The target is a DbpA domain containing protein from Tenebrionidae.

Target sequence: MGVADTKRTKLYLRLPERIVEEQQIKELHPAIARVALPRQKSRRWCTVEVDSDEVKAVVKELKSVRVNGKRVFVKVLKKEAKEADLTSLREQQ

Starting antibody Fv, numbered sequentially along each chain: VH: QVQLQQSDAELVKPGASVKISCKASGYSFAFFEMHWAKQKPEQGLEWIGYIYPGTGNTKYNEKFKGKATLTADKSSSTAYMQLNSLTSEDSAVYFCKRYPRDHWGQGTTLTVSS VL: DIQMTQSPASLSVSVGETVTITCRASENIDDDLAWYQQKQGKSPQLLVYAASSLADGVPSRFSGSGSGTQYSLKINSLQSEDFGSYYCQHHEDDPWTFGGGTRLEIK

Co-folded model of the target and the binder:
């Protein structure tokens, strides 16, 4: 494990319900390694990390996930996702 | 670590009601759908519906509207299914299941007998 | 309602054989399809989700395939622990429906 874990990809997730804690997100898929929640407690979105070699499968599987009867939204972020990119994704809602 | 513990088998008479419980542990109960399914011996599974305990929102298979009522008690992390006006057609094993991922209760056998 | 037609209803086969179980949906379910194994007296256990993704701990001799309205579960080199019942299930829309099941028995 001497090499840095640089083979990770960030995904943007948005739920139809408020996100209270990280466990809500980690339970959506076993491959979700890390969760980053916005400071706002009214948040319905987050970013997560997954191994880059699993991204296609995880994205496919997350698109079929529901919360309270409605689908989650998922999008792959580029390695250097910026605040403007995340703002744009929120506005597409 | 996720566990769903269902109440014991029931033997009841036609016309009665029964309330089956499903106690959850190992996860944040309020934030995941709890589904219920019916399985008669040597037959397939039927989806009954779900409850989202965080809001109390429910959805039912039309076949079970009026037959089943789903509720949840967040303070005890327990989901309930009440079955009304029981007949022999209601004799089955009933499962609770947390969605997503593979988390099932052990099943509760209901026998409706005169 | 989306109908799931599963076939065959039963199979009698020997250890080491390869089997294929199929499910046809009455309309497109967009890979929102799971396969379950159920042993007598036990709860169903997930084998495959999202049509082709193998659940954790499931042996690689199991595989799911298909798209649209046609889906299959393939079991290579059957083991003695593979006998039991198998169900497909969709969650594309409400209500969720299951296939009628396939009982896999030892010959």
């Amino acid at each position: 494990m001497g090499v840095a874990d640089t083979k990770r990809t960030k995904l943007y997730l948005r739920l139809p319900e408020r996100i209270v804690e990280e466990q809500q997100i980690k339970e959506l898929h076993p491959a979700i390694a890390r969760v980053a929640l916005p400071r706002q407690k009214s948040r319905r979105w987050c970013t997560v990390e997954v191994d880059s070699d699993e991204v296609k499968a995880v994205v496919k599987e997350l698109k079929s996930v529901r919360v309270n009867g409605k689908r989650v939204f998922v999008k792959v972020l580029k390695k250097e996702a910026k605040e403007a990119d995340l703002t744009s994704l929120r506005e597409q809602q | 670590q996720v566990q769903l513990q269902q109440s014991d088998a029931e033997l009841v008479k036609p016309g009665a009601s029964v309330k089956i419980s499903c106690k959850a542990s190992g996860y944040s109960f309020a934030f995941f759908e709890m589904h219920w399914a019916k399985q008669k011996p040597e037959q397939g599974l039927e989806w009954i519906g779900y409850i989202y305990p965080g809001t109390g929102n429910t959805k039912y298979n039309e076949k079970f509207k009026g037959k089943a009522t789903l509720t949840a008690d967040k303070s005890s992390s327990t989901a309930y299914m009440q079955l009304n006006s029981l007949t022999s057609e209601d004799s089955a094993v009933y499962f609770c299941k947390r969605y997503p991922r593979d988390h099932w209760g052990q099943g509760t056998t209901l026998t409706v007998s005169s | 309602d989306i109908q799931m037609t599963q076939s065959p209803a039963s199979l009698s086969v020997s250890v080491g054989e390869t089997v294929t179980i199929t499910c046809r949906a009455s309309e497109n379910i967009d890979d929102d399809l799971a396969w379950y194994q159920q042993k007598q007296g036990k709860s169903p256990q997930l084998l495959v989700y999202a049509a082709s993704s193998l659940a954790d701990g499931v042996p690689s001799r199991f595989s799911g395939s298909g798209s649209g309205t046609q889906y299959s579960l393939k079991i290579n080199s059957l083991q003695s622990e593979d006998f039991g019942s198998y169900y497909c299930q969709h969650h594309e829309d409400d209500p969720w429906t299951f296939g009628g099941g396939t009982r896999l028995e030892i010959k």

All structures and binding effects here are computed rather than measured, and may be mistaken.

## Variant 1: heavy 32 and 52

Our model suggests that changing heavy F to Y at position 32 and Y to Q at position 52 greatly hinders recognition of the target. In the parent sequence, heavy F32 (CDR-H1) rests against the target's helical Q24 and E27, and heavy Y52 (CDR-H2) covers loop residues E17, V67 and N68. The variant cannot be placed reliably, so its contacts offer no explanation. The starting design remains the parent sequence.

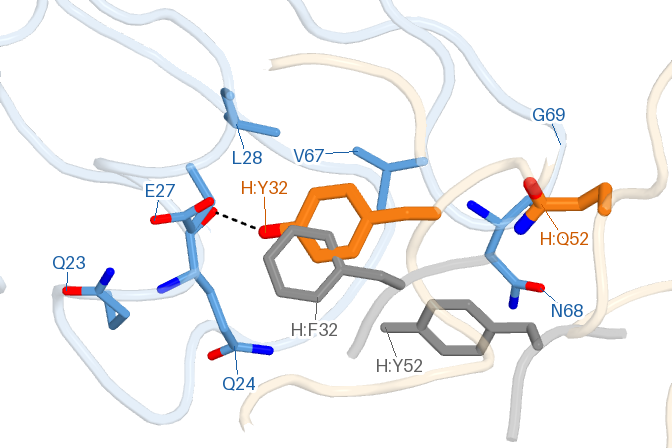
Heavy F32Y and Y52Q near target Q24, E27, V67 and N68, with old side chains gray, new ones orange and target residues blue. These views use one predicted model apiece and draw its polar contacts as dashes; the text goes by what most predictions agree on, which may be fewer bonds.

## Variant 2: heavy 100 and 101

Substituting heavy P to I at position 100 and R to M at position 101, within CDR-H3, is predicted to disfavor binding. Heavy I100 keeps the proline's contact with target L28 and adds V65. Heavy M101 still lies against target E27 and P30 but cannot form the arginine's salt bridge to E27, and heavy R98 loses its bridge too. The added hydrophobic contact probably does not repay the lost charge pairing. Neither substitution is kept.

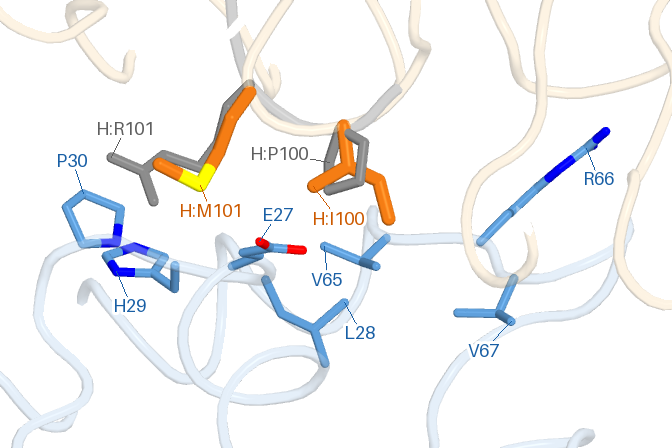
Heavy P100I and R101M beside target E27, L28, P30 and V65.

## Variant 3: heavy 57 and light 32

After heavy N to W at position 57 and light D to Q at position 32, predicted binding is worse than that of the parent sequence. Heavy N57 (CDR-H2) hydrogen-bonds to target N68, whereas tryptophan only leans on it. Light 32 (CDR-L1) trades a salt bridge with target R71 for a hydrogen bond and packing at S64. Either loss could be responsible, and both substitutions are dropped.

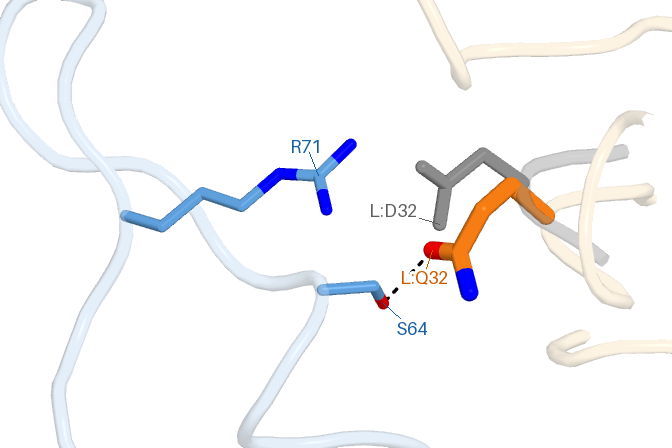
Light D32Q with target S64 and R71.

## Variant 4: heavy 50 and 52

The model suggests that heavy Y to D at position 50 and Y to L at position 52 strongly hinder recognition. Heavy Y50 hydrogen-bonds to the backbone of target G69, while the short aspartate finds no stable partner. Heavy L52 retains target N68 but lets go of E17 and V67. The pose shifts, bringing heavy K59 near the like-charged target R66. Removing both CDR-H2 rings probably leaves this target loop poorly supported. The parent sequence stands.

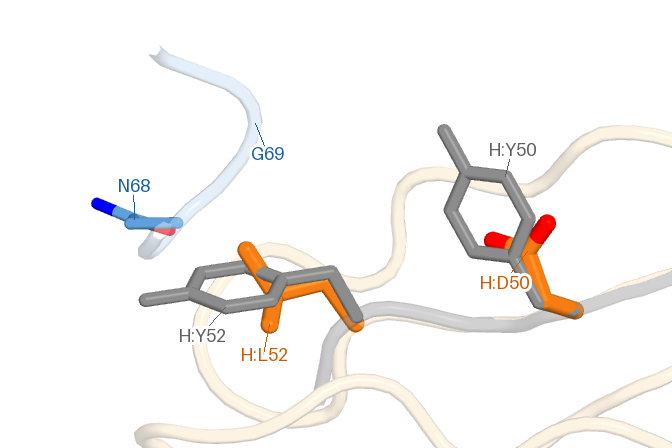
Heavy Y50D and Y52L near target N68 and G69, with the old binder overlaid on the new pose.

## Variant 5: heavy 98 and light 52

Heavy R to L at position 98 with light S to L at position 52 is expected to disfavor binding. Heavy R98 (CDR-H3) forms a salt bridge with target E27, and light S52 (CDR-L2) hydrogen-bonds to target K60. Neither leucine makes a lasting contact, plausibly because a hydrocarbon side chain offers little to these charged partners. Neither is carried forward.

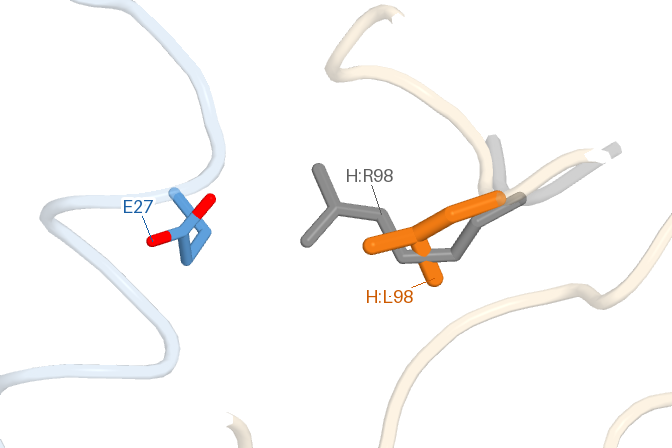
Heavy R98L and target E27.

## Variant 6: heavy 33 and 50

With heavy E to D at position 33 and Y to W at position 50, modelled binding is better than that of the parent sequence. The shorter heavy D33 (CDR-H1) gives up the salt bridge to target R66 but keeps hydrogen bonding to the backbone of N68 and G69. Heavy W50 replaces the tyrosine's bond to G69 with packing across N68 and G69. A compact acid beside a broad ring may fit this loop more closely, though their contributions cannot be separated. This variant becomes the parent sequence.

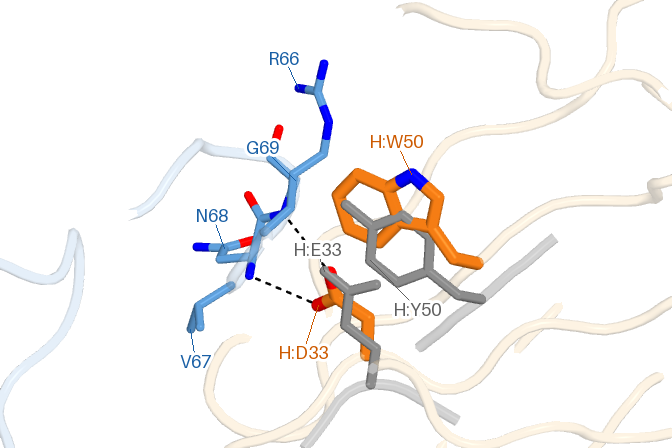
Heavy E33D and Y50W at the target loop from R66 to G69.

## Variant 7: heavy 33 and 103

Our model suggests that heavy D to S at position 33 and H to R at position 103 hinder recognition. Heavy S33 only grazes target N68, losing the aspartate's bonds to the loop backbone. In CDR-H3, heavy H103 is marginal to target E27, and arginine there finds no steady partner. Position 33 is the likelier cause, since serine is short and uncharged. The parent sequence is unchanged.

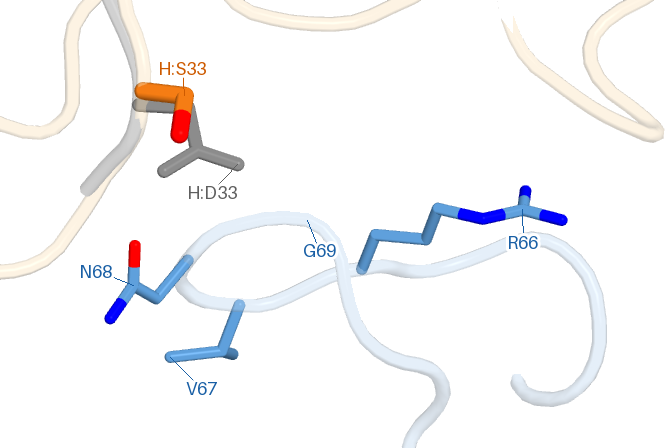
Heavy D33S facing target R66, V67, N68 and G69.

## Variant 8: heavy 50 and light 92

Reverting heavy W to Y at position 50 while changing light E to R at position 92 has a roughly neutral influence on predicted binding. Heavy Y50 touches target G69 but not N68. In CDR-L3, light R92 puts a like charge where glutamate paired with target R71, although its main chain still bonds to R66. This tolerance suggests that the salt bridge is dispensable and that either ring can serve at heavy 50. Neither substitution is adopted.

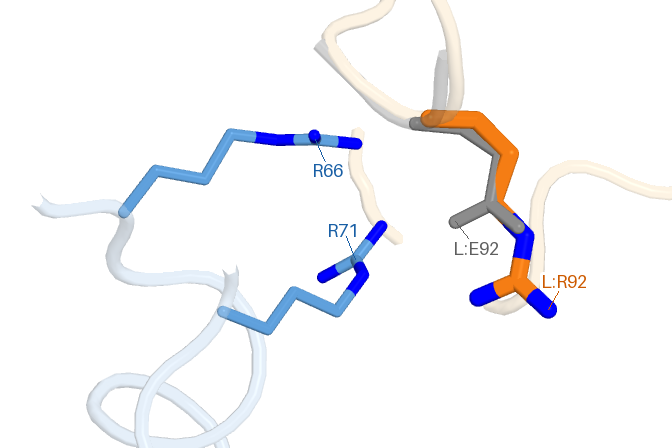
Light E92R near target R66 and R71.

## Variant 9: heavy 31 and 33

Following heavy F to G at position 31 and D to N at position 33, computed binding falls below that of the parent sequence. Heavy F31 (CDR-H1) nestles against target L15, Q24 and V67, and glycine leaves little of that contact. Heavy N33 bonds to the backbone of target N68 but no longer G69, perhaps because an amide accepts hydrogen bonds less well than a carboxylate. Either change could matter, and both are discarded.

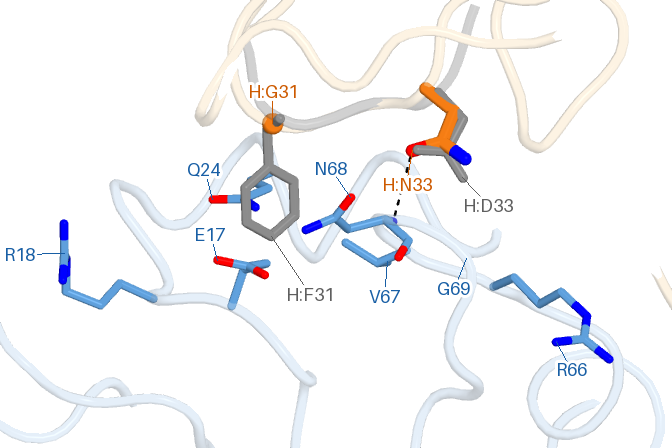
Heavy F31G and D33N with target Q24, V67, N68 and G69.

## Variant 10: heavy 99 and light 92

The model suggests that heavy Y to H at position 99 and light E to Y at position 92 enhance recognition. In CDR-H3, heavy Y99 bonds to the backbone of target S64 and contacts V65. Histidine instead lies against R66 and bonds to its backbone. Light Y92 loses the salt bridge to target R71 but preserves main-chain bonds to R66 and R71, and heavy S28 moves from target Q24 to E27. The smaller polar ring may suit R66's surroundings, but neither substitution is tested alone. Both enter the parent sequence.

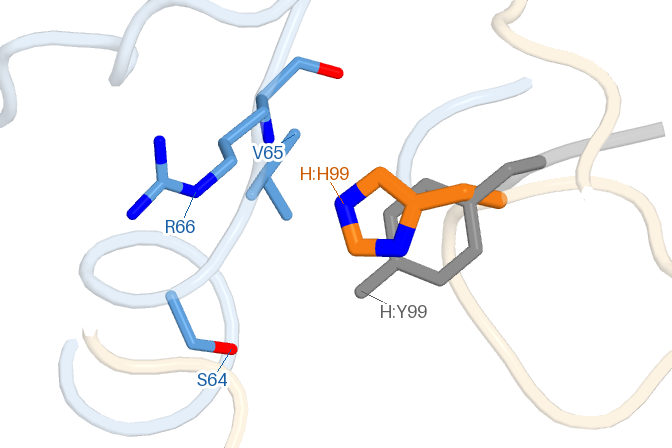
Heavy Y99H alongside target S64, V65 and R66.

## Variant 11: light 49 and 91

Light Y to R at position 49 with H to S at position 91 is predicted to have little influence on binding. Light R49, a framework residue, keeps the tyrosine's packing on target E61 and adds a salt bridge. Light 91 (CDR-L3) bonds to target R66 through its main chain, which serine can do equally. Heavy R98 and R101 gain bridges to target E27 while heavy S28 releases it, so gains and losses may cancel. The parent sequence is retained.

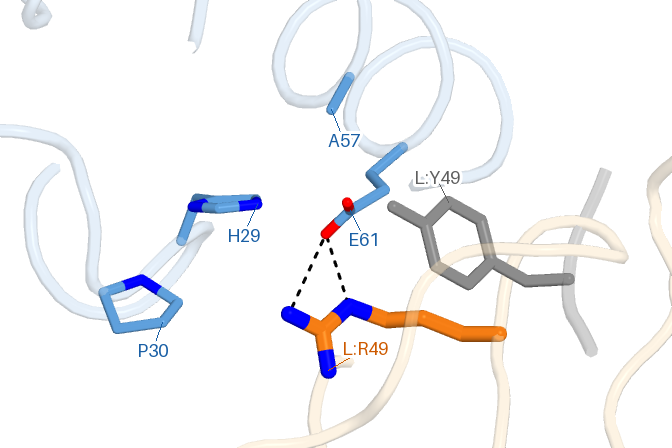
Light Y49R near target H29, P30, A57 and E61.

## Variant 12: heavy 57 and 99

After heavy N to T at position 57 and H to F at position 99, predicted binding is far worse than that of the parent sequence. Heavy T57 loses the hydrogen bond to target N68 and scarcely reaches it. Heavy F99 sits against target V65 and R66 but, unlike histidine or tyrosine, has no polar group for the target backbone. These missing bonds probably explain the drop, in unknown shares. Neither substitution is kept.

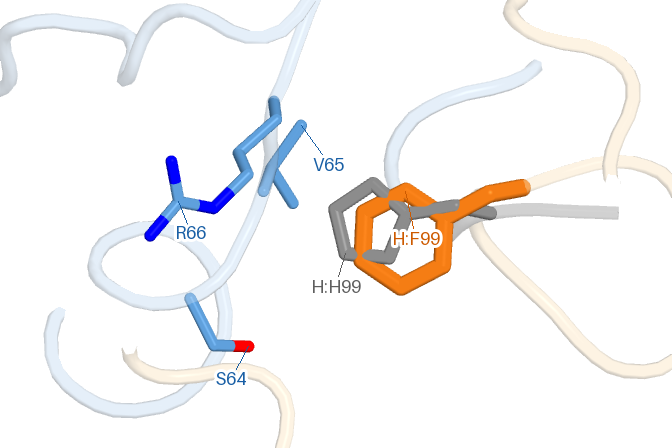
Heavy H99F beside target S64, V65 and R66.

## Variant 13: heavy 32 and light 50

Our model suggests that heavy F to A at position 32 and light A to F at position 50 hardly affect recognition. Heavy A32 gives up the ring's contact with target E27 and L28. Light F50 (CDR-L2) loses a main-chain bond to target K60 but spreads along the helix over K60, K63 and S64. One may offset the other, or both sites may be tolerant. The parent sequence stays.

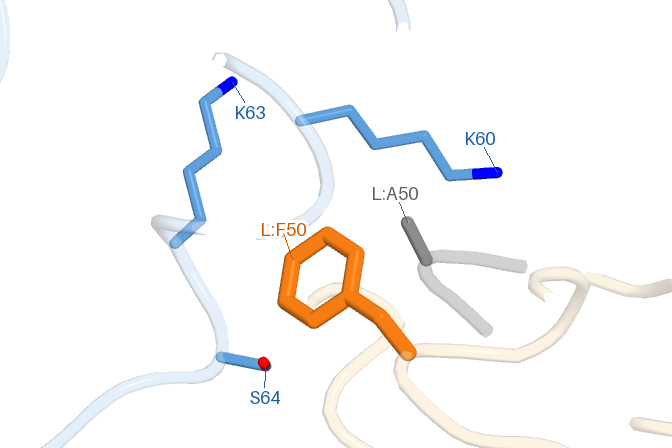
Light A50F against target K60, K63 and S64.

## Variant 14: heavy 52 and light 53

Heavy Y to K at position 52 with light S to V at position 53 is computed to strongly disfavor binding. Heavy K52 forms a salt bridge with target E17 and still touches N68, but loses the tyrosine's packing on E17 and V67. Light 53 (CDR-L2) goes from brushing target K60 to resting on A57 and K60. As in variants 1 and 4, the missing ring is the likely cause, although it is never removed alone. Both substitutions are dropped.

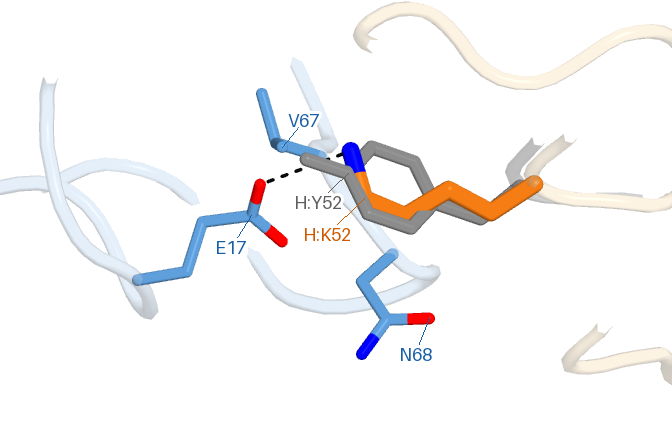
Heavy Y52K with target E17, V67 and N68.

## Variant 15: heavy 28 and light 32

With heavy S to N at position 28 and light D to Y at position 32, modelled binding is on par with that of the parent sequence. Heavy 28 (CDR-H1) stops bonding to target E27 and only skims E21. Light Y32 exchanges the salt bridge to target R71 for packing on K60 and S64. That bridge therefore appears replaceable, which shifts suspicion in variant 3 toward heavy 57. The parent sequence is unchanged.

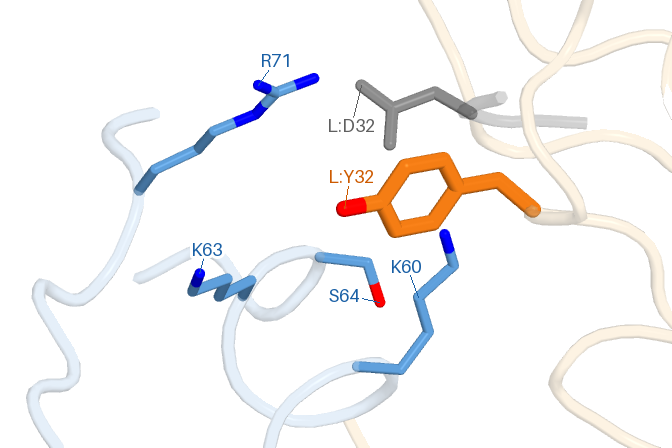
Light D32Y among target K60, K63, S64 and R71.

## Variant 16: light 52 and 96

The model suggests that light S to Y at position 52 and W to E at position 96 leave recognition about the same. Light Y52 lies against target K60 instead of hydrogen-bonding to it. Light W96 (CDR-L3) has only slight contact with target R66, and glutamate forms no stable pair despite its opposite charge. Both sites seem peripheral, and neither substitution is adopted.

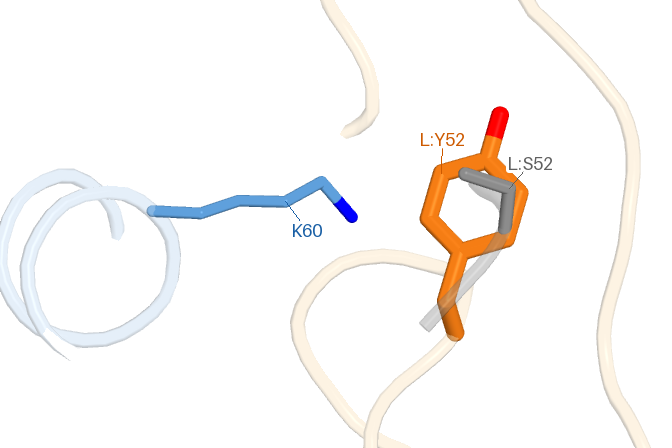
Light S52Y next to target K60.

## What the predictions favor

The best design overall is variant 10, which has a confidently modelled interface and better predicted binding than the start. It carries heavy E to D at position 33, Y to W at position 50 and Y to H at position 99, plus light E to Y at position 92.

Final sequence: VH: QVQLQQSDAELVKPGASVKISCKASGYSFAFFDMHWAKQKPEQGLEWIGWIYPGTGNTKYNEKFKGKATLTADKSSSTAYMQLNSLTSEDSAVYFCKRHPRDHWGQGTTLTVSS VL: DIQMTQSPASLSVSVGETVTITCRASENIDDDLAWYQQKQGKSPQLLVYAASSLADGVPSRFSGSGSGTQYSLKINSLQSEDFGSYYCQHHYDDPWTFGGGTRLEIK

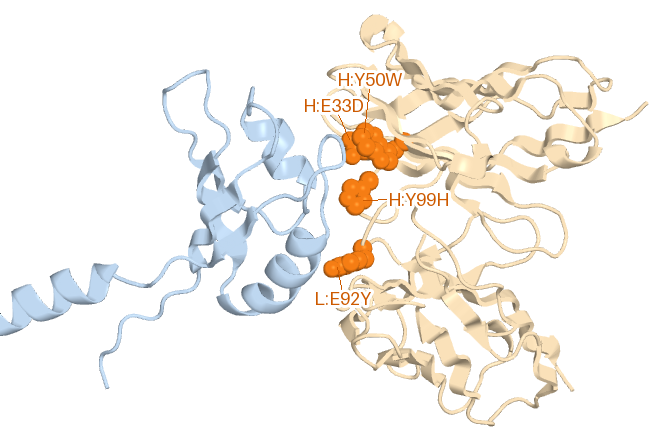
The whole final complex, with the target pale blue, the binder pale orange and side chains that differ from the start as orange spheres.

Because substitutions come in pairs, single-position preferences are inferences. The predictions chiefly favor a heavy chain fitted to the target loop from R66 to G69. That means tyrosine at heavy 52, a large aromatic at 50, aspartate at 33 for the loop backbone, asparagine at 57 for N68, and a hydrogen-bonding ring such as histidine at 99. Near the target's helices, they favor keeping phenylalanine at heavy 31 and arginines at heavy 98 and 101, within reach of acidic E27 and E61.

The light chain appears more permissive, accepting aromatics near target K60 and doing without either salt bridge to R71. The changes to avoid are removing the heavy Y52 ring, even for a new salt bridge, neutralizing heavy 33, and trading the polar contacts of heavy 57, 98, 99 or 101 for hydrophobic bulk.